The target is an NAD(P)H-binding protein from Providencia.

Target sequence: MKISIIGATGFVGKALVAEALLRHHQVTAISRHSNQLSQHAHLITAVGDITDIPWLTSRLKGQDVVISAFNGGWQNPNLYQDTVAGNQAILHAVQKSMVKRFIVIGGAGSLKIAPNVDLIDSPEFPAEIKPGAQAMREFKNQLQSIDSLDWTYASPAAMLEEGERTETFRLGGNQLLMNGHTPAKISVEDFAVAILDEVNNSQFIRQQFTAAY

Starting binder sequence: GIIDLIILFLLAFGGGNLGNEKTFKIALRYLKRLAKRQNSPELKELAKRFKKAKSAKERKEIVREAMEAYEKIMS

The two are predicted to dock like this:
Amino acid sequence: MKISIIGATGFVGKALVAEALLRHHQVTAISRHSNQLSQHAHLITAVGDITDIPWLTSRLKGQDVVISAFNGGWQNPNLYQDTVAGNQAILHAVQKSMVKRFIVIGGAGSLKIAPNVDLIDSPEFPAEIKPGAQAMREFKNQLQSIDSLDWTYASPAAMLEEGERTETFRLGGNQLLMNGHTPAKISVEDFAVAILDEVNNSQFIRQQFTAAY
Amino acid sequence: GIIDLIILFLLAFGGGNLGNEKTFKIALRYLKRLAKRQNSPELKELAKRFKKAKSAKERKEIVREAMEAYEKIMS
């Protein structure tokens, strides 16, 4: 398949590029900052401003799937505003490109910890980090009213870290996965496996899913 | 409780950076609160070690130890 990956030099984005290339896809890696991804015969890199909608649209036209791993960064004092603006530009460019398959890498904040209770809404959720999680949940809610895209919202387990690619994990819907009394974990490599499996399997069209050990 | 632990993991692993001093101070608050709520000598000692830790790597390892301690308490 021909796959565009936005945020391709970030933590999840790099793992997505690696997994997509391992599966012999044609990858267009899109990032805001110059970075050296390893050269590969099936890898095209594009560095640019994702809020430049005509430019971004041109990188998405003719692709089979768009995967957005865009994030504004935890230390960004304008995280809410930049997350909203970036995701709006990405959505607009996807719509203009006529690509139907759109996978968004979200956070764990919109996963449920109890019936009708999202993690971000718990009284204990720190106000200092809530703005970014809020912006991502608002984007998920916006996607739920869009029937013209085959979108999927992929949230990691609460613990996401570099590790091993095992191909052995479980999938969940909108609930935070647990192991006994602690939150479940997944490696970023296996999270990328789960996302590229969804590219093939399309099990969560217009749904949220999560993956964990 | 469990929400304190989940938040601690998000700050340490889920896109956070424990090398950043603002993030570290939030994580310390949550580890201290977890230790107090569980009335756990092991978690209280981990909070003391965490307060003195200087690197993101050391801080992340202490969070992993806190998860193990919490699981023992709840088993």

All structures and outcomes here are computed predictions, and none has been tested by experiment.

What does I3V+I26L do in round 1? The binder's I3, in helix 1, rests against target I113 and E124, and its I26, in helix 2, against target P126 and E128.

Prediction: The design ranks higher than the start, and both mutations are kept. V3 touches only E124, L26 retains both partners, and binder E71 loses its packing against target T182. The contacts do not explain the gain, and neither mutation can be credited alone.

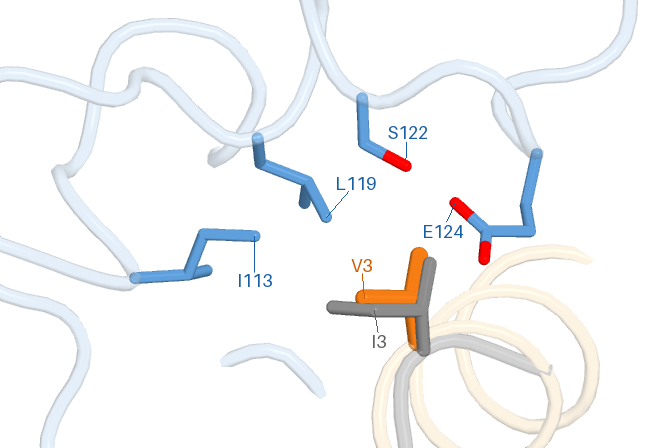
I3V beside target I113, L119, S122 and E124, with the old side chain gray, the new one orange and the target's residues blue. The close-ups each come from a single predicted structure, whose polar contacts are dashed; the text follows the consensus of the predictions, so the two can differ.

How does F9W fare in round 2? Binder F9, in helix 1, lies against target M159 and P183.

Prediction: The modelled interaction gets weaker than in the best design so far, so F9 stays. W9 reaches target M159 and E161 but leaves P183. Binder L5 trades target T182 and P183 for M159, and binder I6 trades target L176 for A158. The larger ring probably displaces its neighbours.

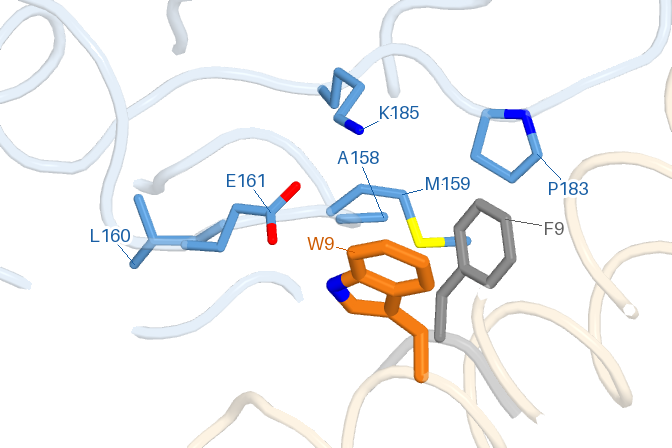
F9W with target A158, M159, E161 and P183.

What follows from I6M+L10A in round 3? In helix 1, binder I6 sits among target L119, L176 and P183, while binder L10 meets target A158.

Prediction: Predicted affinity decreases sharply, and the pair is dropped. The binder shifts, placing M6 against target L119 and A158 and A10 against target W74, while binder L5 leaves target T182 and P183. Losing the shape of these branched side chains may unseat the helix, though either mutation could be responsible.

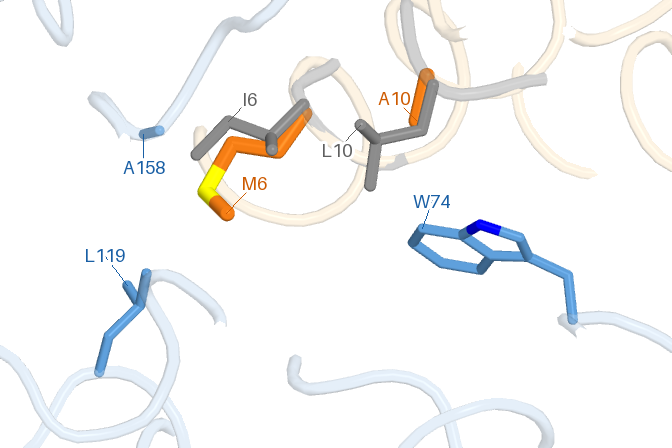
I6M+L10A with target W74, L119 and A158, the old binder laid onto the new pose.

Round 4 tries L5E, where the helix 1 leucine contacts target T182 and P183. What happens?

Prediction: By the model, the design is far less likely to bind, and L5 stays. The variant cannot be placed reliably, so its contacts are unknown. A likely cause is the cost of burying a charged carboxylate against a nonpolar proline ring.

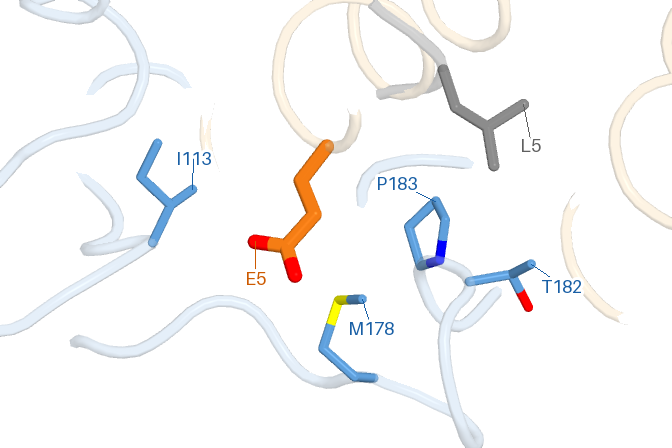
L5E laid onto the earlier design's pose, with target I113, M178, T182 and P183.

What about I7Y+G14W in round 5? Binder I7, in helix 1, leans on target F125 and P126, and G14, in the following loop, grazes target A158 and L160.

Prediction: This variant ranks far lower and is discarded. No dependable binding arrangement emerges. The added rings may crowd the interface, or the loop may need glycine's flexibility, but the two effects cannot be separated.

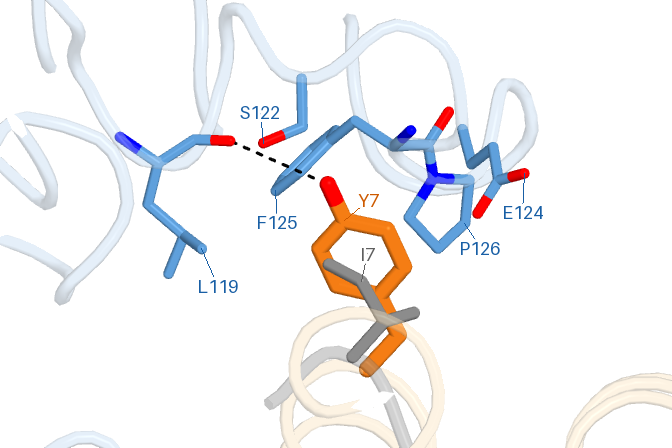
I7Y with target L119, S122, E124, F125 and P126.

Where does I2V+T23I lead in round 6? Binder I2, at the start of helix 1, contacts target M178, and binder T23, in helix 2, only brushes target Q75.

Prediction: The modelled interface improves, making this the best design so far. I23 settles against target W74, V2 just skims target M178 and H181, and the backbone of binder G15 loses a hydrogen bond to W74. A nonpolar side chain against the tryptophan ring plausibly helps, although T23I is not tested alone.

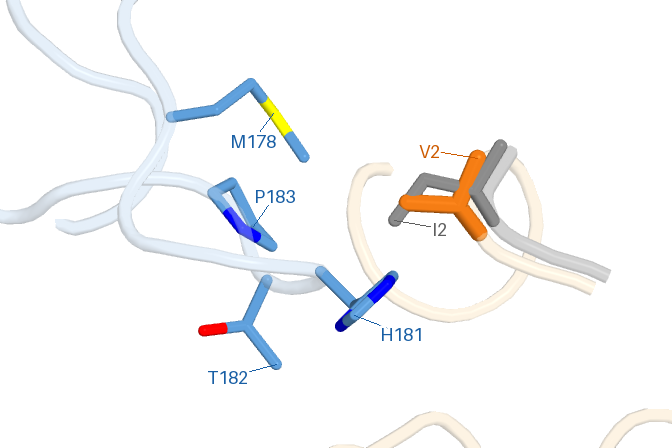
I2V with target M178, H181, T182 and P183.

How does L5M+L11Y compare in round 7? Both lie in helix 1, L5 against target T182 and P183, and L11 against target W74 and I129.

Prediction: The modelled interaction gets much weaker, so both leucines stay. M5 holds only P183, and Y11 keeps W74 but exchanges I129 for target P126. Binder F9 and L10 both lose target A158. The longer side chains may disturb how the helix sits, with the share of each unknown.

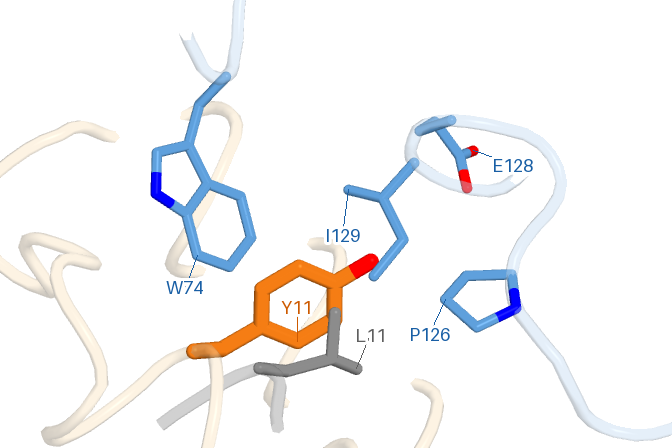
L11Y with target W74, P126, E128 and I129.

Round 8 reverses a charge with K54E, at a binder loop position that has no lasting contact with the target. What is the effect?

Prediction: Predicted affinity is essentially unchanged, and the mutation is not adopted. E54 does not engage the target either, which probably explains why its charge matters little.

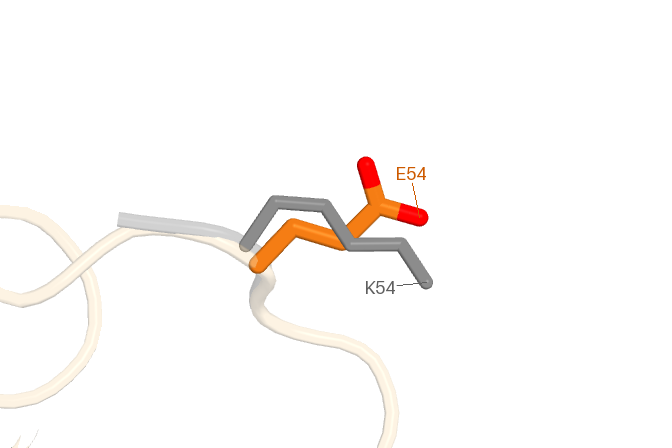
K54E, with no target residue near enough to be drawn.

What comes of L26Y+Y70Q in round 9? Binder L26 covers target P126 and E128, while binder Y70, in helix 4, rests on target H181.

Prediction: The modelled interface deteriorates greatly, and neither mutation is kept. Y26 adds contact with target I129 and a hydrogen bond to E128, but Q70 lets go of H181. The salt bridges from binder R29 to target E128 and from binder R37 to target E124 also disappear. The losses seem to outweigh the new bond, though neither mutation can be singled out.

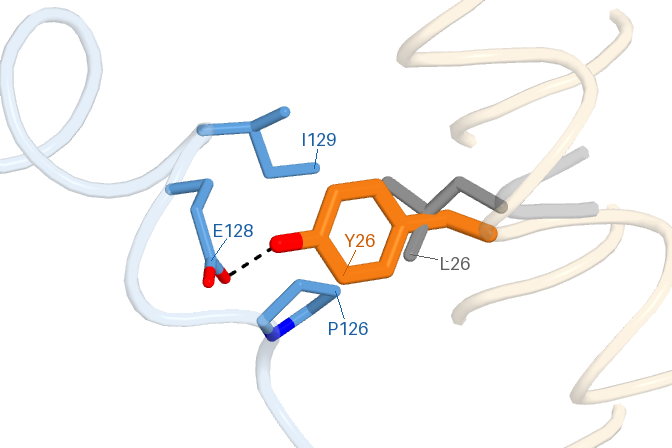
L26Y with target P126, E128 and I129.

And L5S+R64K in round 10? Binder L5 sits on target T182 and P183. Binder R64, in helix 4, lies along target M159 and forms a salt bridge with target E161.

Prediction: The design ranks far below the best so far and is set aside. S5 hardly reaches target H181 and P183, and K64 finds no stable partner. Serine probably offers too little nonpolar surface, while lysine keeps the charge but lacks arginine's reach and broad hydrogen-bonding group. Either could account for the drop.

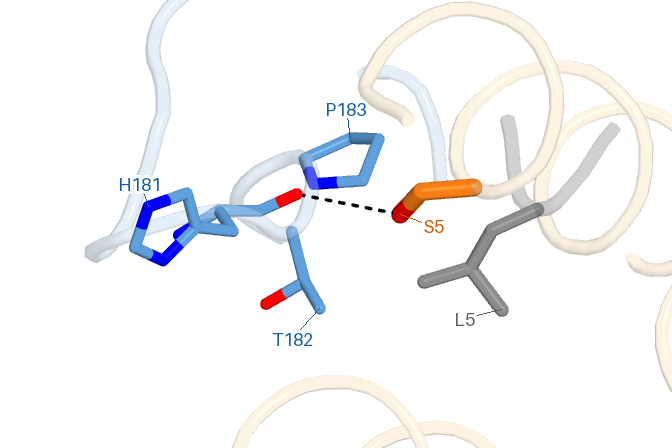
L5S with target H181, T182 and P183.

What does F9Y bring in round 11? In the best design so far, binder F9 touches target A158, M159 and P183.

Prediction: Predicted affinity decreases, and the tyrosine is rejected. Y9 retains M159 and P183 but loses A158. As with tryptophan, a larger and more polar ring appears to suit this nonpolar patch less well.

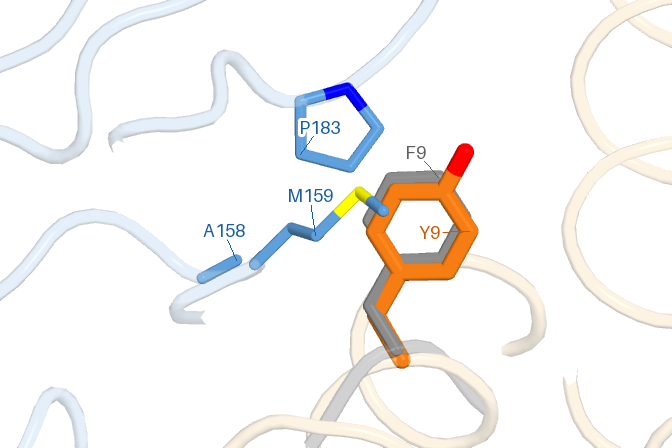
F9Y with target A158, M159 and P183.

Round 12 changes helix 2 with L26D+R37M. Binder L26 contacts target P126 and E128, and binder R37 makes a salt bridge with target E124. How does it turn out?

Prediction: Binding is much less likely, by the model, so the pair is dropped. D26 puts a negative charge near E128, which loses its salt bridge to binder R29, and M37 has no persistent target contact. Repulsion and lost packing at position 26 are plausible causes, but R37M may contribute.

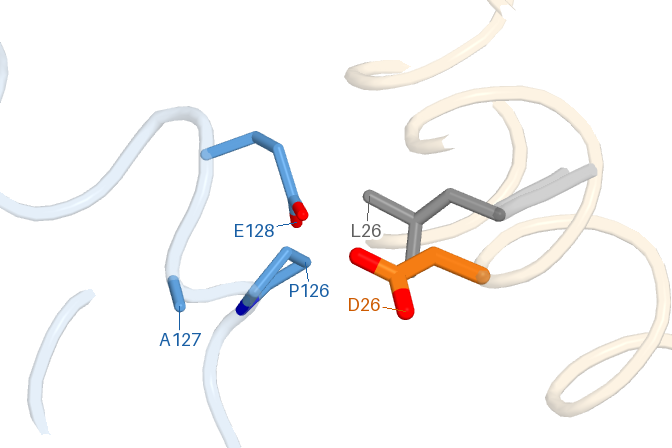
L26D with target P126, A127 and E128.

What happens with L10Y in round 13, where the binder's leucine meets target A158?

Prediction: The design ranks lower, and L10 stays. Y10 leaves A158 for target A108, L119, F125 and I129, while binder R37 loses its salt bridge to target E124. Wider contact need not mean a better fit: the ring may be too bulky, or its hydroxyl costly to bury among nonpolar residues.

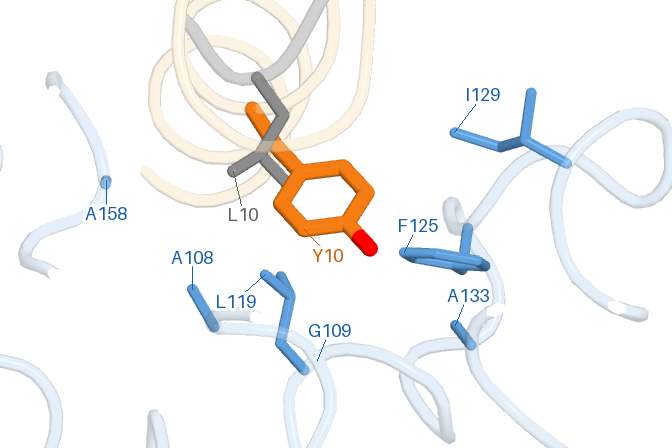
L10Y with target A108, L119, F125, I129 and A158.

How does F9V fare in round 14? It replaces the binder ring that lies against target A158, M159 and P183.

Prediction: The modelled interaction gets much stronger, and this becomes the best design so far. V9 keeps the same partners, and binder M67, in helix 4, now reaches M159 and P183 too. The compact valine probably makes room for it, consistent with the setbacks from larger rings here. The gain comes even though target E124 loses its salt bridge to binder R37 and now has the like-charged binder D4 nearby.

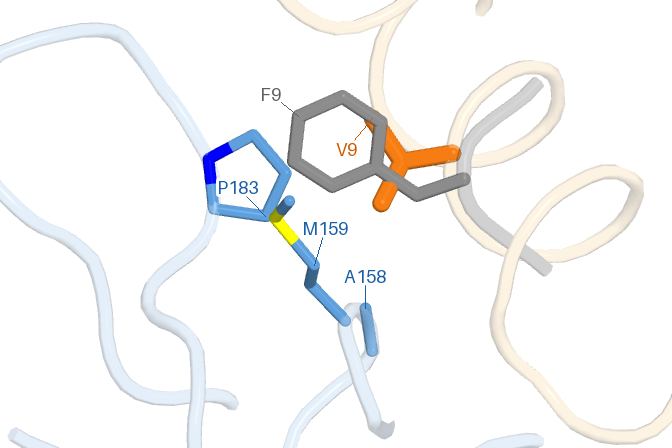
F9V with target A158, M159 and P183.

What does G14I+I23M do in round 15? The binder's loop residue G14 lightly touches target A158, and its I23 rests on target W74.

Prediction: The modelled interface deteriorates severely, and the pair is discarded. The binder moves, with M23 against target E128 and I129 and I14 just brushing target P126 and I129. Binder L5 also loses target T182. A stiffer loop or the departure of position 23 from W74 could be to blame.

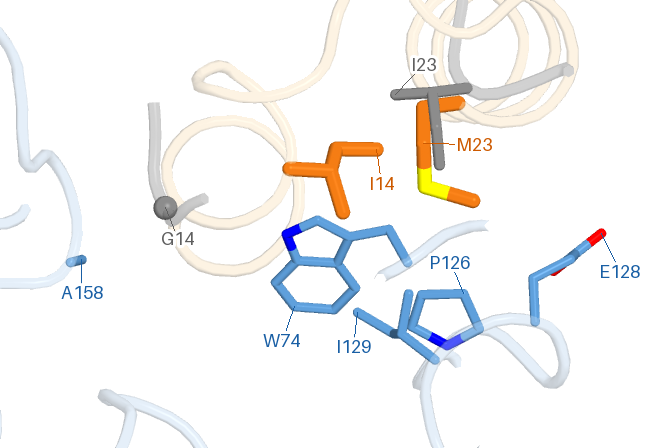
G14I+I23M with target W74, P126, E128, I129 and A158.

Which design is best overall? The one from round 14, which carries I2V+I3V+F9V+T23I+I26L. It ranks far higher than the start, and its interface is predicted with confidence.

Final binder sequence: GVVDLIILVLLAFGGGNLGNEKIFKLALRYLKRLAKRQNSPELKELAKRFKKAKSAKERKEIVREAMEAYEKIMS

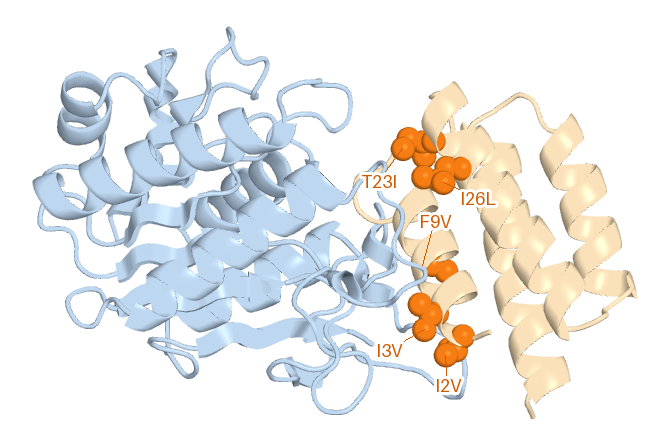
The whole final complex, with the target pale blue, the binder pale orange and the side chains that differ from the start as orange spheres.

What does this target want from a binder? The predictions favor an aliphatic face on helix 1: L5 on target T182 and P183, I6 among target L119, L176 and P183, V9 on target A158, M159 and P183, and L10 on A158. Binder I7 and L11 extend that face to target P126 and I129. Single mutations give the clearest evidence, favoring leucine at positions 5 and 10 and a small, branched side chain at 9.

Support elsewhere comes from paired mutations or contacts alone. On helix 2, the predictions favor nonpolar I23 on target W74 and L26 on target P126 and E128, with binder R29 pairing with E128 and binder Y30 hydrogen-bonding to the backbone of target E124. On helix 4, they favor R64 pairing with target E161, M67 against target M159 and P183, and Y70 against target H181.

They disfavor a negative charge at binder position 5, aromatic rings at 9 and tyrosine at 10. Less certainly, they also argue against serine at 5, bulky replacements for G14, and an acidic side chain at 26 beside target E128.